Student: The target is BAG family molecular chaperone regulator 1 from Amphimedon queenslandica.

Target sequence: MSNSINIHVSHGSKVEDILLEDPDSTSIGDLKAIIHEKFGVPIEAQKLIFKGKTLRKEDELVSEAGIKNNSKIMLLGRKTDPAQDECLKKLDNISESTNTIERKIKKVEQELEGIEKGFLLSELVSESCDKLRKQSLSCNENLMKNLEELDTIVPSATETLVRGKRKTLVVHIQSLMVLTDKLTDRIATASTK

Starting minibinder: SIYIRQMAEMMAMLLKAMRKLARKKRSGGEGEEGEEEIEDLEEQIVDLPDIIAELAEMYMESQ

Predicted complex (target, then binder):
Amino acid sequence: MSNSINIHVSHGSKVEDILLEDPDSTSIGDLKAIIHEKFGVPIEAQKLIFKGKTLRKEDELVSEAGIKNNSKIMLLGRKTDPAQDECLKKLDNISESTNTIERKIKKVEQELEGIEKGFLLSELVSESCDKLRKQSLSCNENLMKNLEELDTIVPSATETLVRGKRKTLVVHIQSLMVLTDKLTDRIATASTK
Amino acid sequence: SIYIRQMAEMMAMLLKAMRKLARKKRSGGEGEEGEEEIEDLEEQIVDLPDIIAELAEMYMESQ
């Protein structure tokens, strides 16, 4: 005789009936794997709600959690879209690269301020400004490469999250390029004094 | 929308749990069975606001 139960899992307006062949040997973790297959929500993003409580004990058996035939479970969590995930991953990588470049720009700005305030021996100013100029130009080149990489990300018309993140990052990179251009001018001025 | 209906259902469940807990505490629900039910209600009361907040996030994303 079958010990199977049928449970009803909802995710927004989508409802799926899931057959569990042996609830006495199926863990909450096993249930999450089945839900991943049926709904496309990553296991780590899933929150399963049963009788007003979140099922947190992944090693607990379905039967031990009190889940019975015709039990209703609400699923919370965002679906993966492989194409959208690839775009978001690329955006995250570019964002981290841009943050690294921003930190370098701020270091150049700090060192330049010291030179502008006369904290460096005048005989060393020319060498230091040449170093800062090279660093500023390198930052600008790397920002341009990040913009070029962003151009390879083509969001679909329905991917408003990807489009929004891409736009924000473009604006951020462009603002850093403006800052770097101004630093180059300041370095040149400091070098002639 | 489905998320608004689900939020309303979870809010009703939260209010019900709070009333039930208040009654249990007034009657002096002692003993292991009384304490277990109180713990269950307290778990619901802790969880339901977080569930409602997550439903609100899903609603906002669906707009």
């Amino acid at each position: 005789m079958s010990n199977s139960i049928n449970i009803h899992v909802s995710h927004g307006s989508k409802v799926e009936d899931i057959l569990l062949e042996d609830p006495d040997s199926t863990s909450i973790g096993d249930l999450k794997a089945i839900i991943h297959e049926k709904f496309g929500v990553p296991i780590e993003a899933q929150k399963l709600i049963f009788k007003g409580k979140t099922l947190r004990k992944e090693d607990e058996l379905v039967s031990e959690a009190g889940i019975k035939n015709n039990s209703k479970i609400m699923l919370l969590g965002r679906k993966t879209d492989p194409a959208q995930d690839e775009c978001l991953k690329k955006l995250d990588n570019i964002s981290e690269s841009t943050n690294t470049i921003e930190r370098k720009i701020k270091k150049v700005e700090q060192e330049l301020e010291g030179i502008e305030k006369g904290f460096l021996l005048s005989e060393l100013v020319s060498e230091s400004c040449d170093k800062l100029r090279k660093q500023s130009l390198s930052c600008n080149e790397n920002l341009m490469k990040n913009l070029e990489e962003l151009d390879t990300i083509v969001p679909s018309a329905t991917e408003t999250l990807v489009r929004g993140k891409r736009k924000t990052l473009v604006v951020h990179i462009q603002s850093l390029m403006v800052l770097t251009d101004k630093l180059t001018d300041r370095i040149a001025t400091a070098s002639t004094k | 929308s489905i998320y608004i209906r689900q939020m309303a259902e979870m809010m009703a469940m939260l209010l019900k749990a709070m009333r039930k807990l208040a009654r249990k505490k007034r009657s002096g629900g002692e003993g292991e069975e009384g304490e277990e039910e109180i713990e269950d209600l307290e778990e619901q009361i802790v969880d339901l606001p977080d569930i409602i907040a997550e439903l609100a996030e899903m609603y906002m994303e669906s707009q």

Tutor: Every structure and every verdict on binding here comes from prediction, not measurement.

Student: The first trial makes the binder swaps I2S and D47L. I2 rests against target G12 and S13, while D47 forms a salt bridge with target R56 and a hydrogen bond to the backbone of target T54. What happens?

Tutor: Predicted affinity falls sharply, so the starting design remains the incumbent. The variant cannot be placed reliably on the target. Serine offers less packing surface and leucine cannot make aspartate's polar bonds, so either could be responsible.

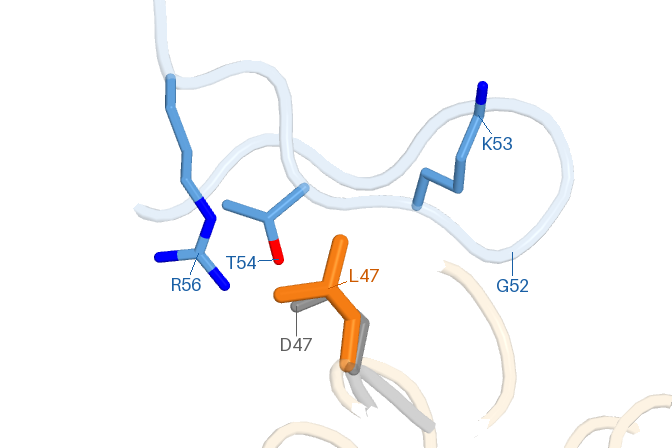
D47L is overlaid on the earlier pose near target K53, T54 and R56, with the old side chain gray, the new one orange and target residues blue. Throughout, dashed lines are the polar contacts of just the one model drawn; the discussion ignores those that don't recur across predictions.

Student: What about Q6K with D47E? Q6 touches target M74, and D47 holds target T54 and R56.

Tutor: The pair underperforms in silico. K6 keeps the M74 contact and hydrogen-bonds to target S10. E47 keeps aspartate's partners and adds a hydrogen bond to target T54, but binder L55 loses target L76. The longer side chains may shift the helices, costing more than the new bonds repay.

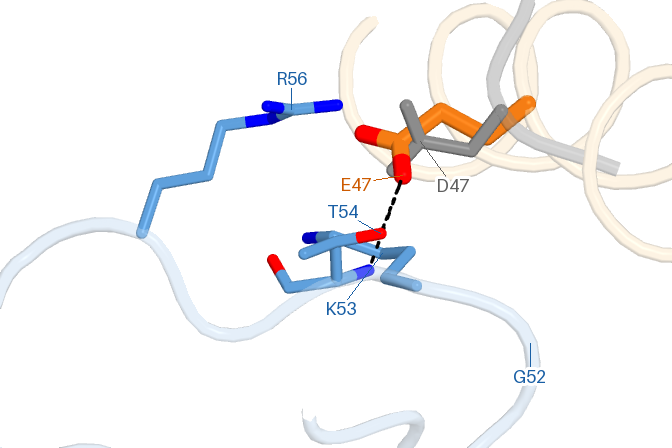
D47E is shown beside target K53, T54 and R56.

Student: And E43F with D47N? These acids pair with target K53 and R56, respectively.

Tutor: This is predicted to weaken binding greatly, and no dependable pose emerges. Removing negative charge opposite a positive patch is a plausible cause, though the swaps' effects cannot be separated here.

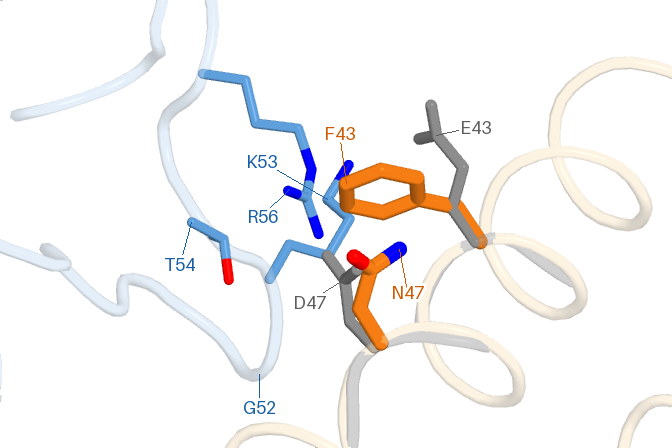
E43F and D47N are overlaid on the earlier pose near target K53, T54 and R56.

Student: E61 forms a salt bridge with target R78. How does E61S fare?

Tutor: Predicted affinity is about level, and the incumbent stays. S61 makes no lasting target contact, which suggests that the bridge contributes little.

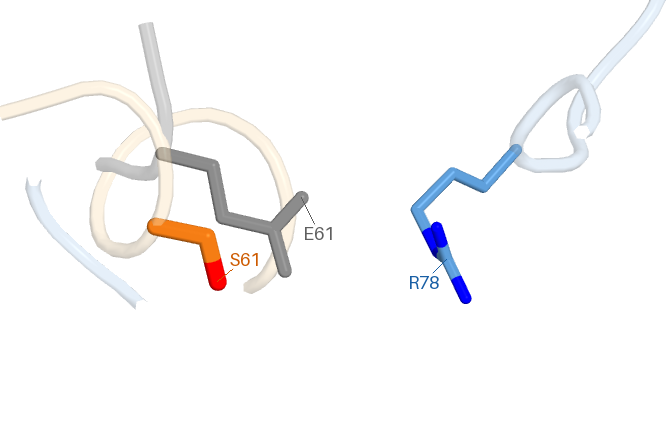
E61S is shown beside target R78.

Student: Next come I2V and E54T. I2 touches target G12 and S13, while binder E54 pairs with target K47 and leans on L76.

Tutor: This variant outperforms in silico and becomes the incumbent. V2 touches G12, and binder T54 hydrogen-bonds to K47 while still meeting L76. Smaller side chains may fit more comfortably, but neither swap can be credited alone.

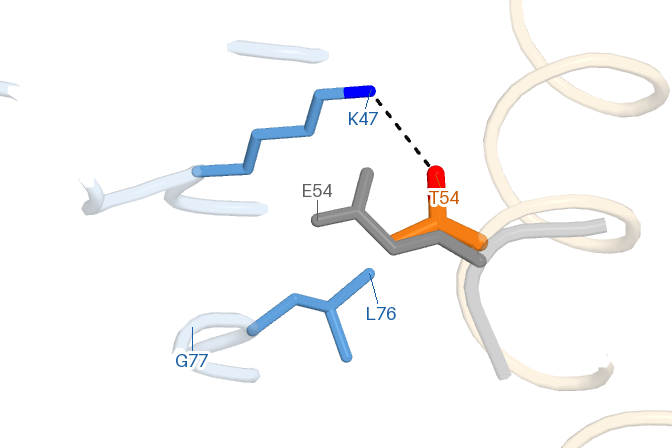
Binder E54T is shown with target K47, L76 and G77.

Student: What of V2L with Q44F? V2 sits against target G12, and Q44 lies along target K53.

Tutor: Predicted affinity falls steeply, leaving no trustworthy pose to inspect. Both swaps add bulk against target loops, so crowding is one possibility.

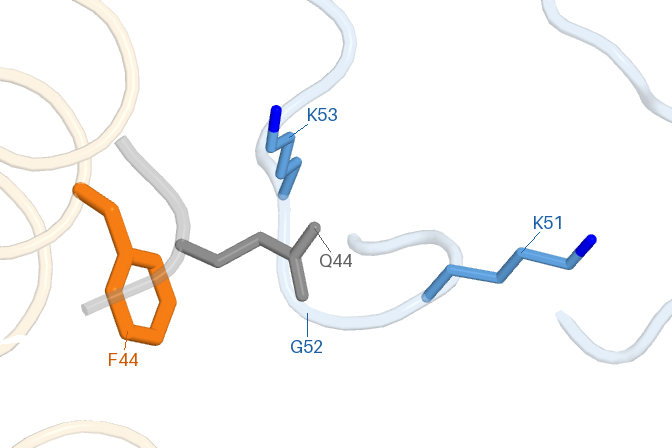
Q44F is shown near target K51, G52 and K53.

Student: Suppose V2I accompanies D47N. V2 meets target G12, and D47 now touches target K53 as well as T54 and R56.

Tutor: That underperforms in silico by a wide margin. I2 only grazes G12. N47 keeps just a hydrogen bond to R56, losing the salt bridge, backbone bond and K53 packing. Since the starting design accommodates I2, the lost charge is the likelier culprit, though it is not isolated.

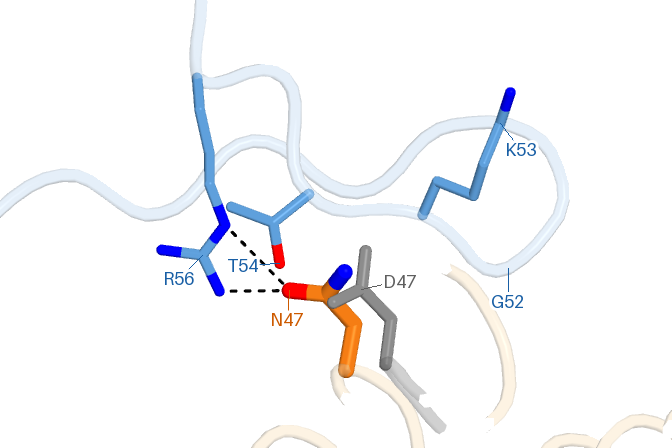
D47N is shown with target K53, T54 and R56.

Student: How about I51L and L55F? I51 covers target I49, and L55 covers target M74 and L76.

Tutor: They are predicted to weaken binding severely, and the binder's placement becomes uncertain. Those target strand residues form a hydrophobic surface. Both replacements are also hydrophobic, so shape probably matters, whether through altered branching or the larger ring.

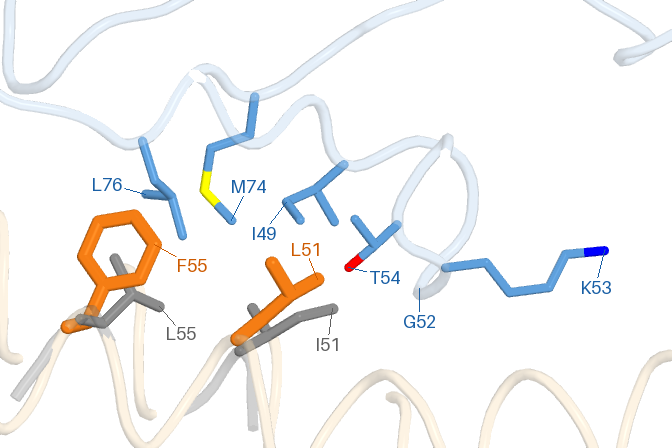
I51L and L55F are overlaid on the earlier pose near target I49, M74 and L76.

Student: And D40I with L48E? D40 makes a salt bridge with target K53, and L48 lies over target G52.

Tutor: Predicted affinity falls far below the incumbent's, with no reliable pose. Isoleucine cannot pair with lysine, and glutamate may bury a charge against glycine's exposed backbone. Either could be costly.

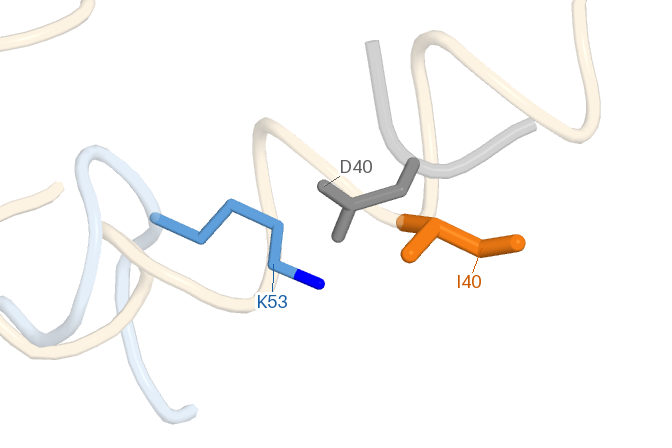
D40I is overlaid on the earlier pose beside target K53.

Student: S27, in the binder's first helix, has no stable target contact. What does S27A do?

Tutor: It performs about the same in silico and is not kept. A27 also stays off the target, which probably explains the indifference.

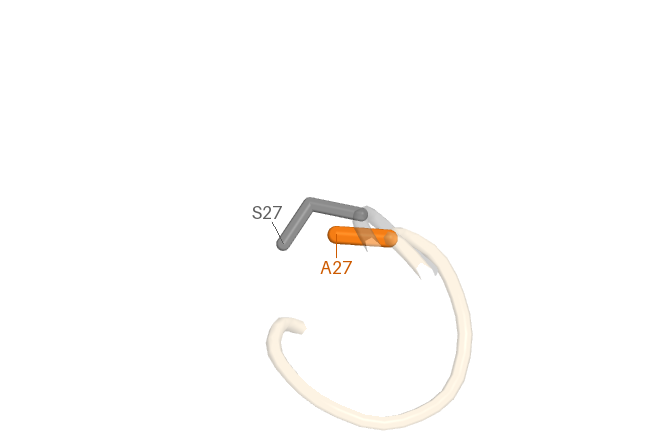
S27A is shown with no target residue close enough to draw.

Student: Then M58Y with Y59W? M58 touches target L76, while Y59 has no regular partner on the target.

Tutor: Predicted affinity rises, and both swaps join the incumbent. Y58 keeps L76 and hydrogen-bonds to the backbone of target G77, although binder T54 loses its bond to target K47 and binder L55 slips off L76. The ring may cover this strand end better. W59 makes no persistent contact, but an indirect contribution remains possible.

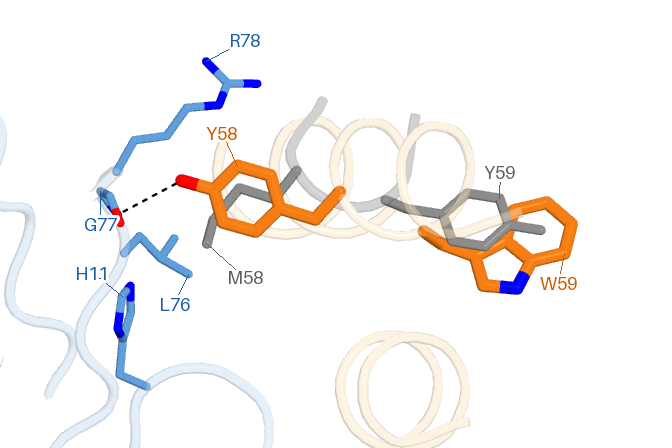
M58Y and Y59W are shown with target H11, L76, G77 and R78.

Student: Y58 touches target L76 and bonds to G77. What happens with Y58F?

Tutor: Predicted affinity hardly moves, so tyrosine stays. F58 settles against target G77 and R78, while binder T54 regains K47 and L55 regains L76. The hydroxyl seems dispensable, perhaps because the recovered contacts compensate.

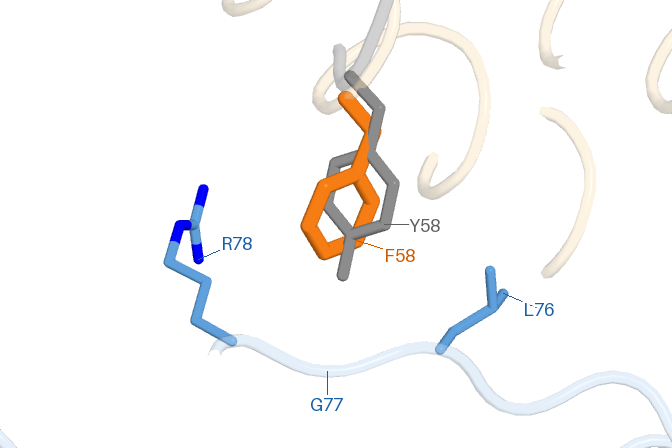
Y58F is shown beside target L76, G77 and R78.

Student: What about D47K with L48M? D47 engages target K53, T54 and R56, and L48 touches target G52.

Tutor: The variant underperforms heavily in silico. M48 still meets G52 and binder L55 regains target L76, but K47 puts a positive charge beside R56, and binder E43 loses its bridge to target K53. Repulsion is the likeliest explanation, though methionine could contribute.

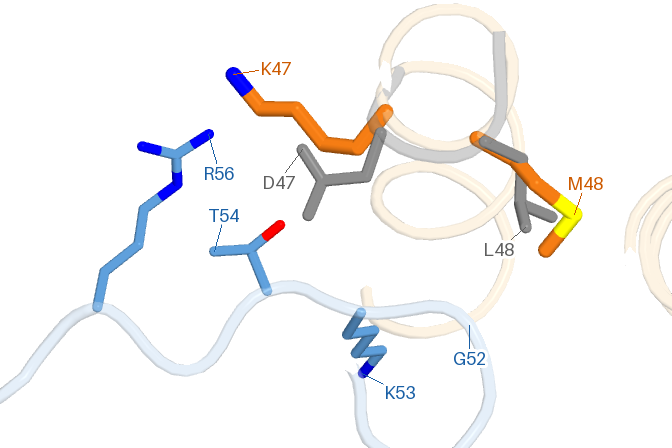
D47K and L48M are shown with target G52, K53, T54 and R56.

Student: E43 both lies against target K53 and forms a salt bridge with it. How does E43Q do?

Tutor: It is predicted to strengthen binding and enters the incumbent. Q43 keeps the packing without the bridge, so the contacts do not explain the gain. Perhaps a neutral side chain eases repulsion within this very acidic helix.

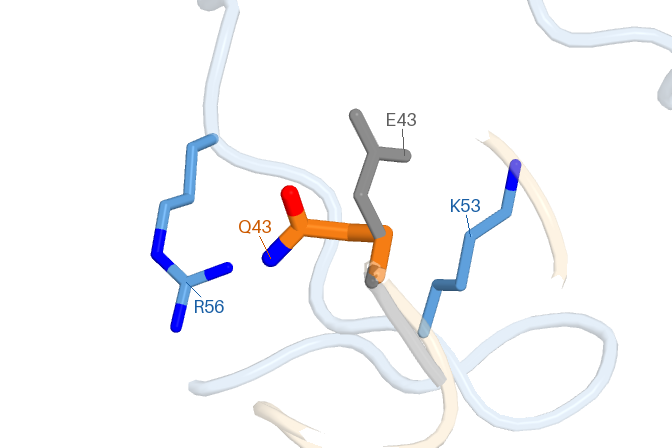
E43Q is shown near target K53 and R56.

Student: And E35Q, on the same helix? E35 has no lasting contact with the target.

Tutor: Predicted binding is essentially unchanged, and the swap is dropped. Q35 finds no partner either, so removing an acid apparently does not help everywhere.

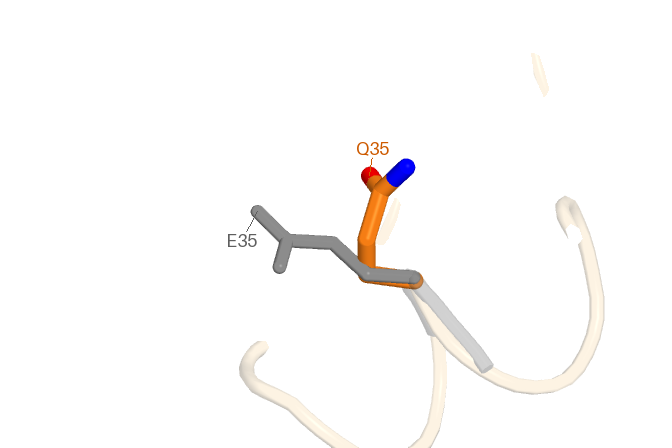
E35Q is shown with no target residue within drawing range.

Student: Binder I45 also lacks a consistent target contact. What comes of I45V?

Tutor: It roughly ties in silico, leaving the incumbent in place. V45 likewise stays out of the interface, where a slightly smaller side chain probably matters little.

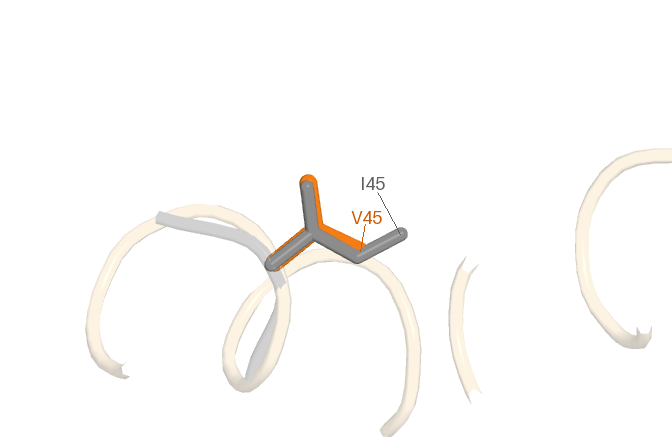
I45V is shown without any nearby target residue.

Student: Which design comes out best overall?

Tutor: The one carrying I2V, E43Q, E54T, M58Y and Y59W. It far outperforms the start in silico, and its interface is confidently predicted.

Final sequence: SVYIRQMAEMMAMLLKAMRKLARKKRSGGEGEEGEEEIEDLEQQIVDLPDIIATLAEYWMESQ

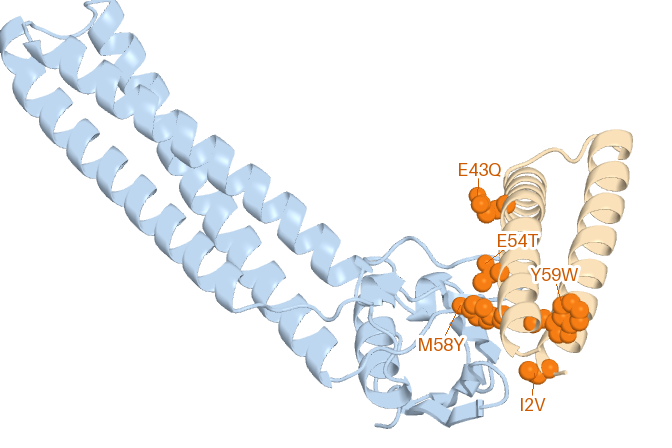
The final complex shows the target in pale blue and the binder in pale orange, with side chains that differ from the start as orange spheres.

Student: So what does this target want from a binder?

Tutor: The predictions favor aspartate at binder position 47, reaching target R56 and the backbone of target T54. Every trial replacing it loses ground, although each includes another swap. Around target K53, they favor D40 with glutamines at 43 and 44. Not every salt bridge earns its place: neutral is better at 43, and the acid at 61 appears optional.

They also favor keeping the aliphatic L48, I51 and L55 over target G52, I49, M74 and L76. Valine at binder position 2 and threonine at 54 do well together, as does an aromatic ring at 58 alongside W59.

With the caution that paired swaps blur the blame, avoid positive charge near target R56, an acid over target G52, extra bulk at binder positions 2 and 44, and reshaping the side chains at 51 and 55. Modest swaps away from the interface offer little predicted gain.